# Antibody variants against an Ogr/Delta-type zinc finger protein

The target is a zinc finger Ogr/Delta-type domain-containing protein from Burkholderiaceae.

Target sequence: MKEKQESCPLCGSQAAARTRQGSYGQWVLYACDNPQCGPVEISTKARRSLREPARQAELRALARSSREHGKVPRVGFDGPRGELYVEFD

Starting antibody Fv, with heavy (HC) and light (LC) chains each numbered sequentially: VH: EVQLVQSGAEVKKPGESLKISCKGSGYLFLYFRIGWVRQMPGKGLEWMGIILPILSDTRYSPSFQGQVTISADKSITTAYLQWSSLKASDTAMYYCARVKYWRGSAAFDLWGQGTLVTVSS VL: DIVMTQTPLSSPVTLGQPASISCRSSQSLVDNEGSTYLSWLQQRPGQPPRLLIYEASNRFSGVPDRFSGSGAGTDFTLKISRVEAEDVGVYYCMQTLSYPDTFGGGTKVEIK

Computed backbone of the complex, before any changes:
């Protein structure tokens, strides 16, 4: 997997970012270690939808809570409905 | 244990208000959509609407828009369905259900036990 | 709204024999990525629905392998290879491609 440093799309902190090609598009794992955030995997489509500060804040809380449970949330974009979704595993 | 537990059966009169609940436990409730489904006596399933609690995104079926309110309380991991003025035609079983996404589909993978609402004079 | 049409309305079946349930949608349930937004639910008498099949053909966890789903586009089939007494109930197809989500009218499976 390719790895480089990028700004976490949820908090802006520098994070290791690893891109993978999945069955349903490109995804980026941000290994964010900001205490108010956490690791998150985001599809390229979903990342383009993350412009509003309130949505970013809610997803930061998700990432932080998921880290506390040893999980990494995956944030995707449901093209047919035009909306963000979250999955785990 | 991962579950959705709904509030108990209700017997009401036309014109009364009602708020029924669906509490999720054993999973990250705020981050999964909860849908509401009506089943009238002896009939099939009807999708009423859906909410994503963390983003407060709510959508209604056109048949139910303006007829009910779907909401959630994040602090107690509970979704609600409510009427301001019940009609006898609201007599039905009401289910809540969780939406799960797989990277290629979405489906209702977890269902509450149902809340029977009876509205009669 | 996507209309979901199920046939037959009722399927009386001898124990141990197969059952086949058809579902047709008014438009394709496949998105631009090739994913199919069709699921099958079972509702036993007096119980809430439960998920059997997602993405047209994938069995949900805990569902016996006598249940199988197939189909593409607008035509879908649920099969029970050998009907057991516990399979009595109503089966629904459901689409989640576009709001409002919609169900088929249901197919009642019963033992004759």
């Amino acid at each position: 997997m390719k790895e480089k440093q990028e700004s976490c799309p949820l908090c802006g902190s520098q994070a290791a970012a690893r891109t993978r090609q999945g069955s349903y598009g490109q995804w980026v794992l941000y290994a964010c270690d900001n205490p108010q955030c956490g690791p998150v995997e985001i599809s390229t489509k979903a990342r383009r939808s993350l412009r509003e500060p309130a949505r970013q804040a809610e997803l930061r809380a998700l990432a932080r809570s998921s880290r506390e449970h040893g999980k990494v949330p995956r944030v995707g974009f449901d093209g047919p409905r035009g909306e963000l979704y979250v999955e785990f595993d | 244990e991962v579950q959705l537990v709904q509030s108990g059966a209700e017997v009401k009169k036309p014109g009364e208000s009602l708020k029924i609940s669906c509490k999720g436990s054993g999973y990250l409730f705020l981050y999964f959509r909860i849908g509401w489904v009506r089943q009238m006596p002896g009939k099939g399933l009807e999708w009423m609407g859906i909410i994503l609690p963390i983003l407060s995104d709510t959508r209604y079926s056109p048949s139910f828009q303006g007829q009910v309110t779907i909401s959630a309380d994040k602090s107690i991991t509970t979704a609600y369905l409510q009427w301001s003025s019940l009609k006898a035609s609201d007599t039905a079983m009401y289910y809540c259900a969780r939406v799960k996404y797989w990277r290629g589909s979405a489906a209702f993978d977890l269902w509450g036990q149902g809340t029977l609402v009876t509205v009669s004079s | 709204d996507i209309v979901m049409t199920q046939t037959p309305l009722s399927s009386p079946v001898t124990l141990g024999q197969p059952a086949s349930i058809s579902c047709r949608s008014s438009q394709s349930l496949v998105d631009n990525e090739g994913s199919t937004y069709l699921s099958w639910l079972q509702q036993r008498p007096g119980q809430p629905p439960r998920l059997l099949i997602y993405e047209a053909s994938n069995r949900f966890s805990g569902v016996p392998d006598r249940f199988s789903g197939s189909g593409a586009g607008t035509d879908f089939t649920l099969k029970i290879s050998r009907v057991e007494a516990e399979d009595v109930g109503v089966y629904y197809c459901m689409q989640t491609l576009s709001y409002p989500d919609t169900f088929g009218g249901g197919t009642k499976v019963e033992i004759k």

All structures and binding effects here are computed predictions, not laboratory measurements.

## HC L55F and LC Y37R

What do these CDR-H2 and CDR-L1 substitutions do?

Prediction: Computed binding goes up sharply, and this variant becomes the working design. HC Leu55 touches target Arg55, while phenylalanine also reaches Glu58 and Leu59. LC Arg37 trades packing against target Pro80 for a salt bridge to Asp78, despite lying near positive Arg81. Either change could drive the gain.

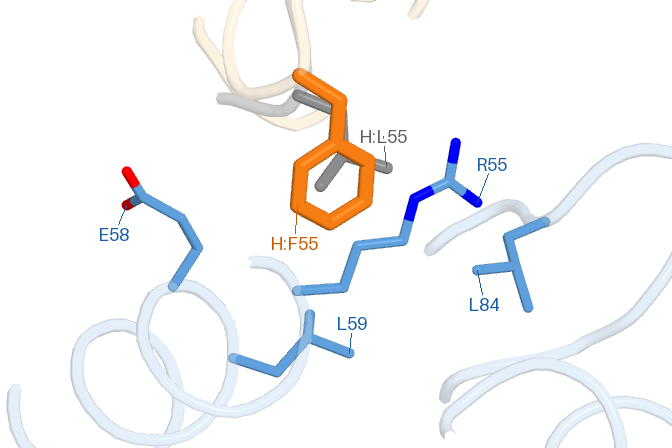
HC L55F (old side chain gray, new orange) with target Arg55, Glu58, Leu59 and Leu84 (blue). Throughout, dashed lines are the polar contacts of just the one model drawn; only those that persist from model to model count as bonds in the text.

## HC Y101R

How does arginine fare in CDR-H3?

Prediction: It is predicted to be beneficial and is kept. Tyrosine's hydrogen bonds to target Asp78, Arg81 and Glu83 give way to a salt bridge with Asp78, while contact with Tyr85 persists. Charge pairing plausibly helps, as may new CDR-H1 contacts.

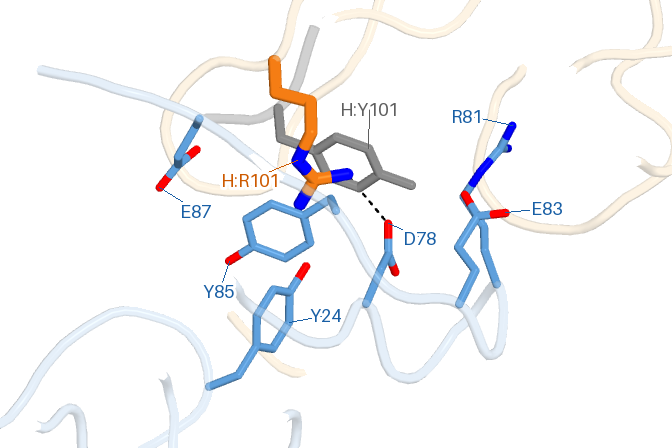
HC Y101R with target Asp78, Arg81, Glu83 and Tyr85.

## HC I54A and LC T96S

What follows from trimming these side chains?

Prediction: The pair is computed to be unfavorable and is dropped. In CDR-H2, HC Ala54 keeps target Leu62 but loses Glu58. LC Ser96 preserves the backbone hydrogen bond to target Arg81, so the alanine seems the likelier cause.

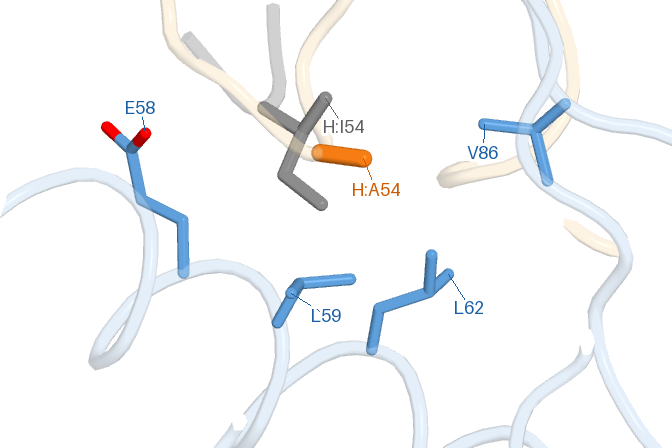
HC I54A with target Glu58 and Leu62.

## HC R101H and LC D101E

How do these CDR3 substitutions compare?

Prediction: Computed binding goes down, so neither is kept. HC His101 gives up the salt bridge to target Asp78 for a hydrogen bond to Arg81, probably a poor exchange. LC Glu101 pairs with target Arg81 just as aspartate does.

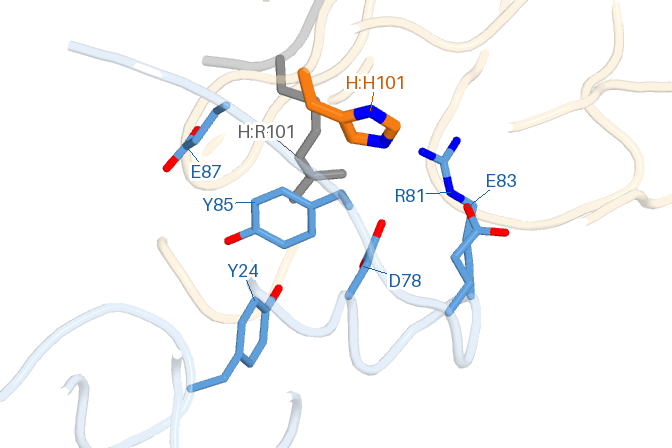
HC R101H with target Asp78, Arg81 and Tyr85.

## HC F32L and HC F55E

What happens when these phenylalanines are replaced?

Prediction: The variant is predicted to be strongly deleterious and is discarded. HC Leu32 still meets target Phe88. HC Glu55 forms a salt bridge with target Arg55, but sacrifices broad packing and sits near negative Glu58. Both costs may contribute to the accompanying shift in the antibody's placement.

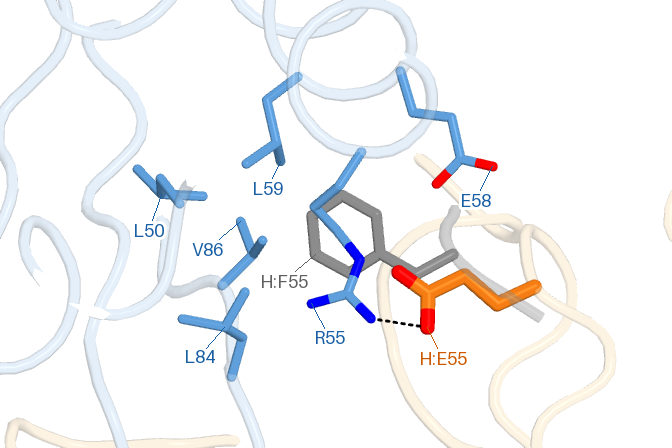
HC F55E with target Arg55, Glu58, Leu59 and Leu84.

## HC I54V and LC N32D

Do these conservative substitutions matter?

Prediction: They are predicted to destabilize the complex and are left out. HC Val54 retains target Glu58 but loses Leu62, suggesting that isoleucine's extra carbon provides useful reach. LC residue 32 only grazes target Pro80 in either form.

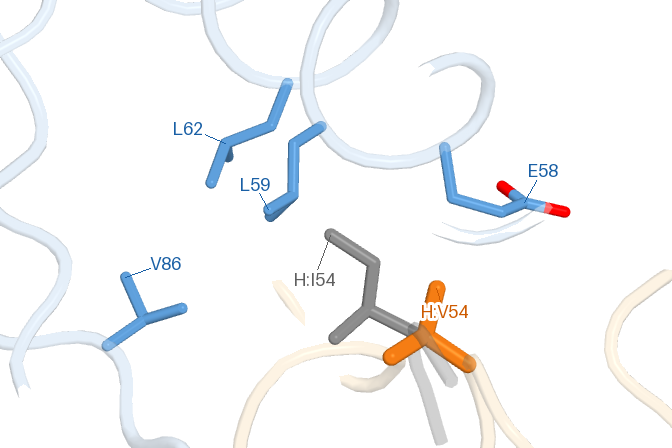
HC I54V with target Glu58 and Leu62.

## HC W102F, HC S105V and LC S98Y

What comes of changing peripheral CDR3 positions?

Prediction: The trio is computed to be favorable and joins the working design. LC Ser98 hardly reaches target Arg81, whereas tyrosine rests against Pro80, a good partner for an aromatic ring. HC Val105 newly brushes target Tyr24, and HC residue 102 makes no lasting contact either way. The tyrosine is a plausible but unisolated contributor.

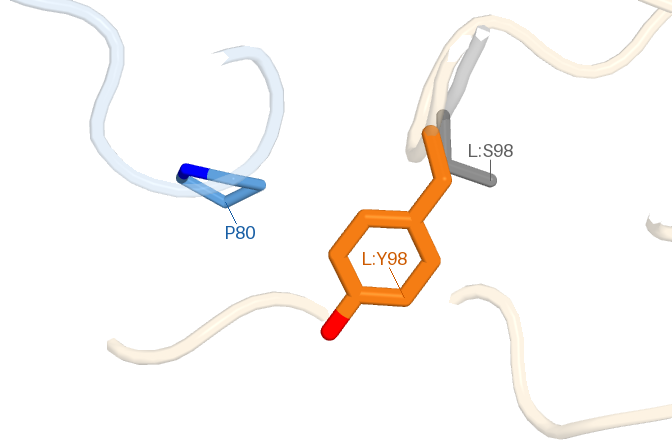
LC S98Y with target Pro80.

## HC L52F and HC R101Y

What if tyrosine returns alongside a new CDR-H2 ring?

Prediction: Computed binding goes up, and both carry forward. HC Phe52 replaces a marginal contact at target Leu84 with packing against Tyr85. HC Tyr101 loses salt bridges to target Asp78 and Glu83, but hydrogen-bonds to Asp78 and removes a positive charge near Arg81. Since arginine fares better when tested alone, the gain may depend on HC Phe52 or the changed surroundings.

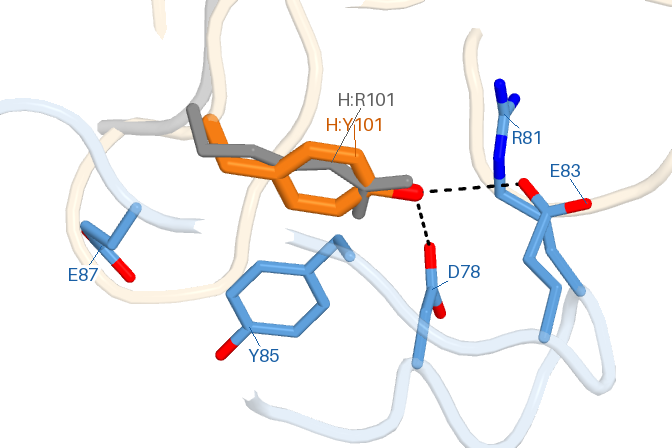
HC R101Y with target Asp78, Arg81, Glu83 and Tyr85.

## HC F32Y and LC D31T

How do these CDR1 hydroxyl groups fare?

Prediction: The variant is predicted to be deleterious and is set aside. HC Tyr32 maintains contact with target Phe88. LC Thr31 loses aspartate's hydrogen bond and packing with target Tyr24, a possible cause alongside lost CDR-H1 contacts.

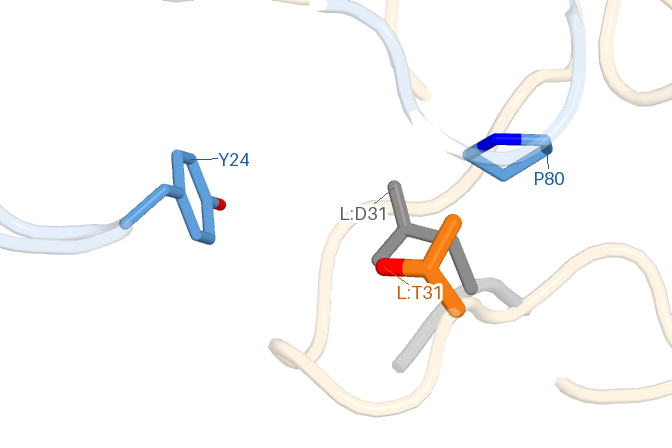
LC D31T with target Tyr24 and Pro80.

## HC Y31I and HC G104N

What is the effect of this CDR-H1 and CDR-H3 pair?

Prediction: It is computed to be unfavorable, and the working design stands. HC Ile31 keeps target Leu62, Val86 and Phe88 but loses Pro73 and the hydrogen bond to Ser66. HC Asn104 engages target Tyr24 more than glycine does, apparently without compensating.

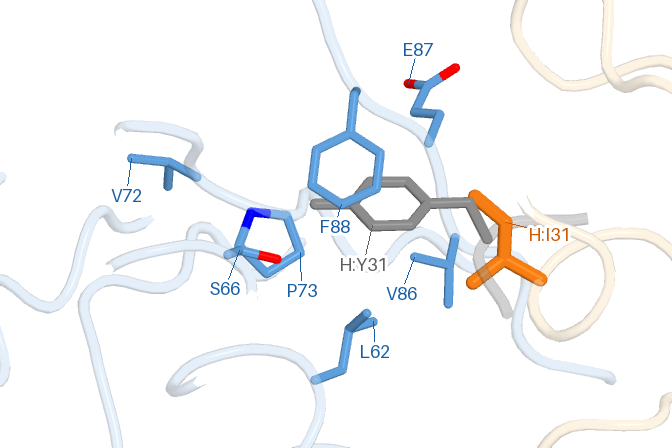
HC Y31I with target Leu62, Ser66, Pro73, Val86 and Phe88.

## HC Y31Q

What does glutamine alone do here?

Prediction: Computed binding goes down, so tyrosine stays. Glutamine touches target Val86 and Phe88 but misses Leu62, Pro73 and Ser66. This largely nonpolar patch seems to prefer a ring that can also hydrogen-bond.

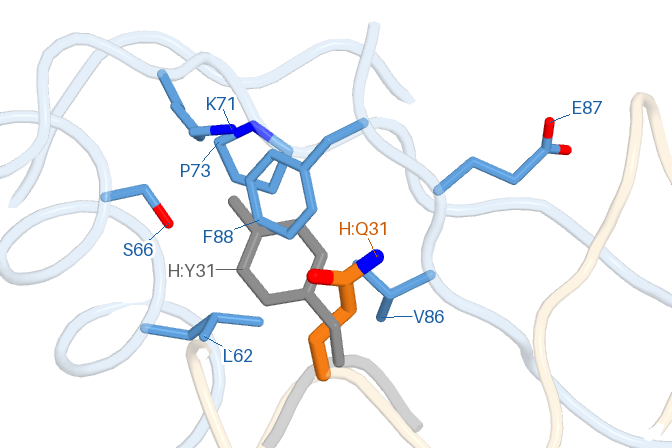
HC Y31Q with target Leu62, Ser66, Pro73, Val86 and Phe88.

## LC R37D, LC Y99F and LC D101Q

How does the complex respond to these polar-group changes?

Prediction: They are predicted to destabilize it severely and are rejected. No reliable arrangement emerges, so the new contacts are unknown. The original side chains form salt bridges with target Asp78 and Arg81 and hydrogen bonds with Arg81 and Glu83. Disrupting that network is a likely explanation.

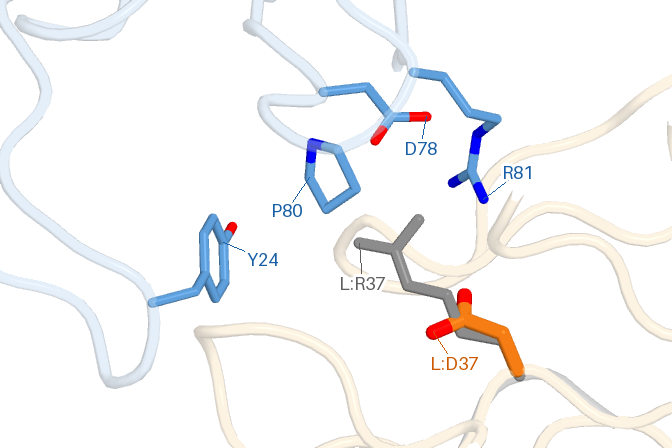
LC R37D with target Asp78, Pro80 and Arg81.

## HC Y31W and LC R37V

What results from enlarging one side chain and shrinking another?

Prediction: The combination is computed to be unfavorable and is not adopted. HC Trp31 preserves tyrosine's contacts and adds target Lys71 and Glu87. LC Val37 loses both the salt bridge to target Asp78 and contact with Pro80, making it the likelier liability.

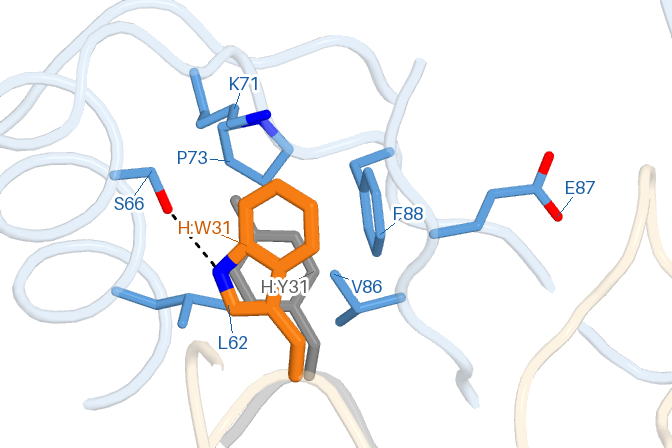
HC Y31W with target Ser66, Lys71, Pro73 and Glu87.

## HC I50L and HC I54W

What does replacing these CDR-H2 isoleucines do?

Prediction: Computed binding goes down, and both isoleucines remain. HC residue 50 only skims target Arg81 either way. HC Trp54 reaches target Ala61 and Ser65 and hydrogen-bonds to the Glu58 backbone. Its bulk may displace neighbors, as HC Tyr31 loses target Pro73 and Val86, and HC Phe52 loses target Tyr85.

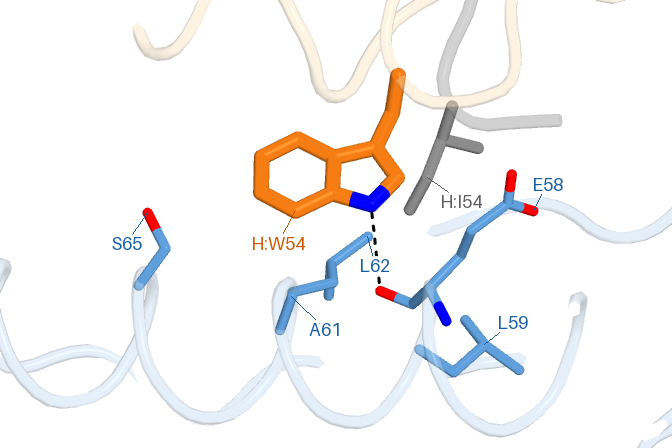
HC I54W with target Glu58, Ala61, Leu62 and Ser65.

## HC L28H and HC Y101L

What if CDR-H1 loses a leucine and CDR-H3 gains one?

Prediction: This is predicted to be highly deleterious and is dropped. HC His28 exchanges packing with target His69, Lys71 and Phe88 for a hydrogen bond to Ser65. HC Leu101 retains target Tyr85 but cannot hydrogen-bond to Asp78. Both losses may matter.

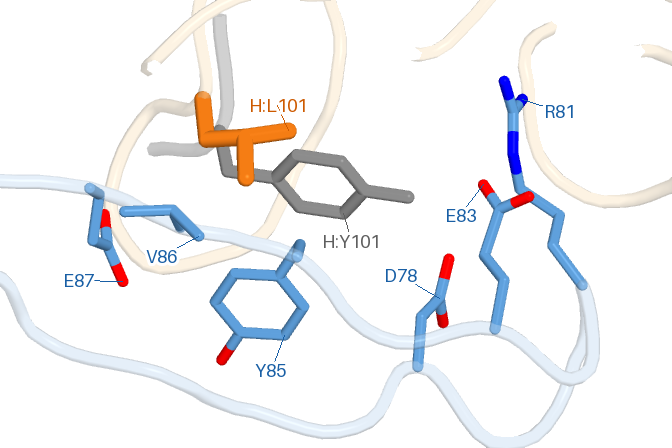
HC Y101L with target Asp78, Tyr85 and Glu87.

## LC Y98Q

How does glutamine compare at this CDR-L3 position?

Prediction: It is predicted to be roughly neutral, and the working design is unchanged. Packing against target Pro80 gives way to a faint contact with Arg81. The ring thus seems dispensable, casting doubt on its role in the earlier three-substitution gain.

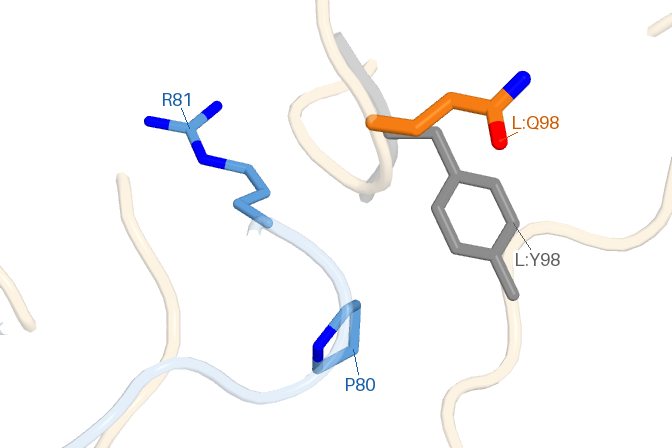
LC Y98Q with target Pro80 and Arg81.

## HC R33Y, LC Y99H and LC D101E

What happens when target Arg81 and Glu83 get different partners?

Prediction: The variant is predicted to destabilize the complex and is not kept. HC Tyr33 preserves the hydrogen bond to target Leu84's backbone but loses the Glu83 salt bridge. LC His99 loses the hydrogen bond to target Arg81, while LC Glu101 keeps its charge pairing. A thinner polar network may be responsible.

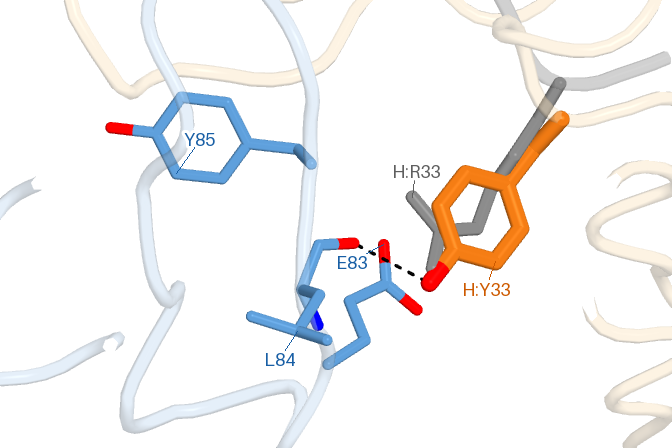
HC R33Y with target Glu83, Leu84 and Tyr85.

## HC F55H and LC S35T

How does this CDR-H2 and CDR-L1 pair fare?

Prediction: Computed binding goes down steeply, and neither is retained. LC Thr35 maintains the hydrogen bond to target Tyr24. The smaller, more polar HC His55 loses target Leu59 and Leu84, which points to lost hydrophobic packing.

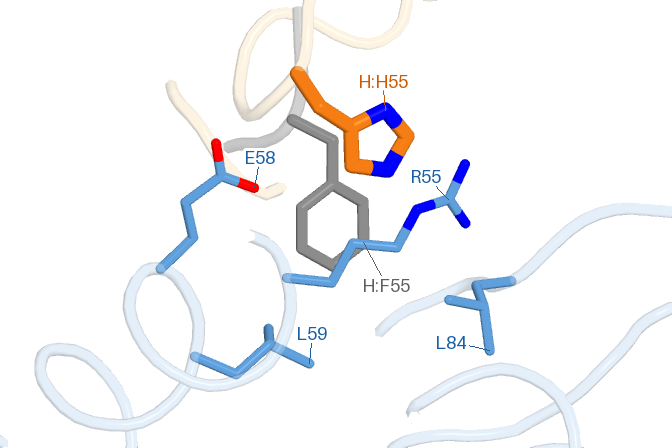
HC F55H with target Arg55, Glu58, Leu59 and Leu84.

## What the target wants from a binder

The best design carries HC L52F, L55F, W102F and S105V with LC Y37R and S98Y. Its predicted binding is far better than the starting antibody's.

Final sequence: VH: EVQLVQSGAEVKKPGESLKISCKGSGYLFLYFRIGWVRQMPGKGLEWMGIIFPIFSDTRYSPSFQGQVTISADKSITTAYLQWSSLKASDTAMYYCARVKYFRGVAAFDLWGQGTLVTVSS VL: DIVMTQTPLSSPVTLGQPASISCRSSQSLVDNEGSTRLSWLQQRPGQPPRLLIYEASNRFSGVPDRFSGSGAGTDFTLKISRVEAEDVGVYYCMQTLYYPDTFGGGTKVEIK

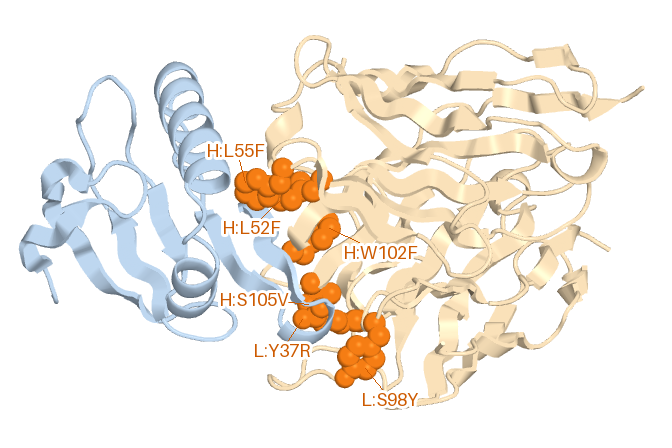
The final complex, with the target pale blue, the binder pale orange and side chains differing from the start as orange spheres.

On the target's nonpolar surfaces, the predictions favor a hydrophobic ring at HC 55 against target Leu59 and Leu84, an isoleucine-sized side chain at HC 54, and a hydrogen-bonding aromatic at HC 31 near target Ser66. HC Leu28 and HC Phe52 appear to add useful packing.

Around target Asp78, Arg81 and Glu83, they favor complementary charges from LC Arg37, LC Asp101 and HC Arg33, respectively, supported by LC Tyr99 and by tyrosine or arginine at HC 101. LC 98 tolerates either tyrosine or glutamine.

They disfavor polar replacements at HC 55, shrinking or greatly enlarging HC 54, removing the ring at HC 31, and stripping target Asp78 of its partners. Most of these preferences are inferred from combined substitutions, so individual contributions remain uncertain.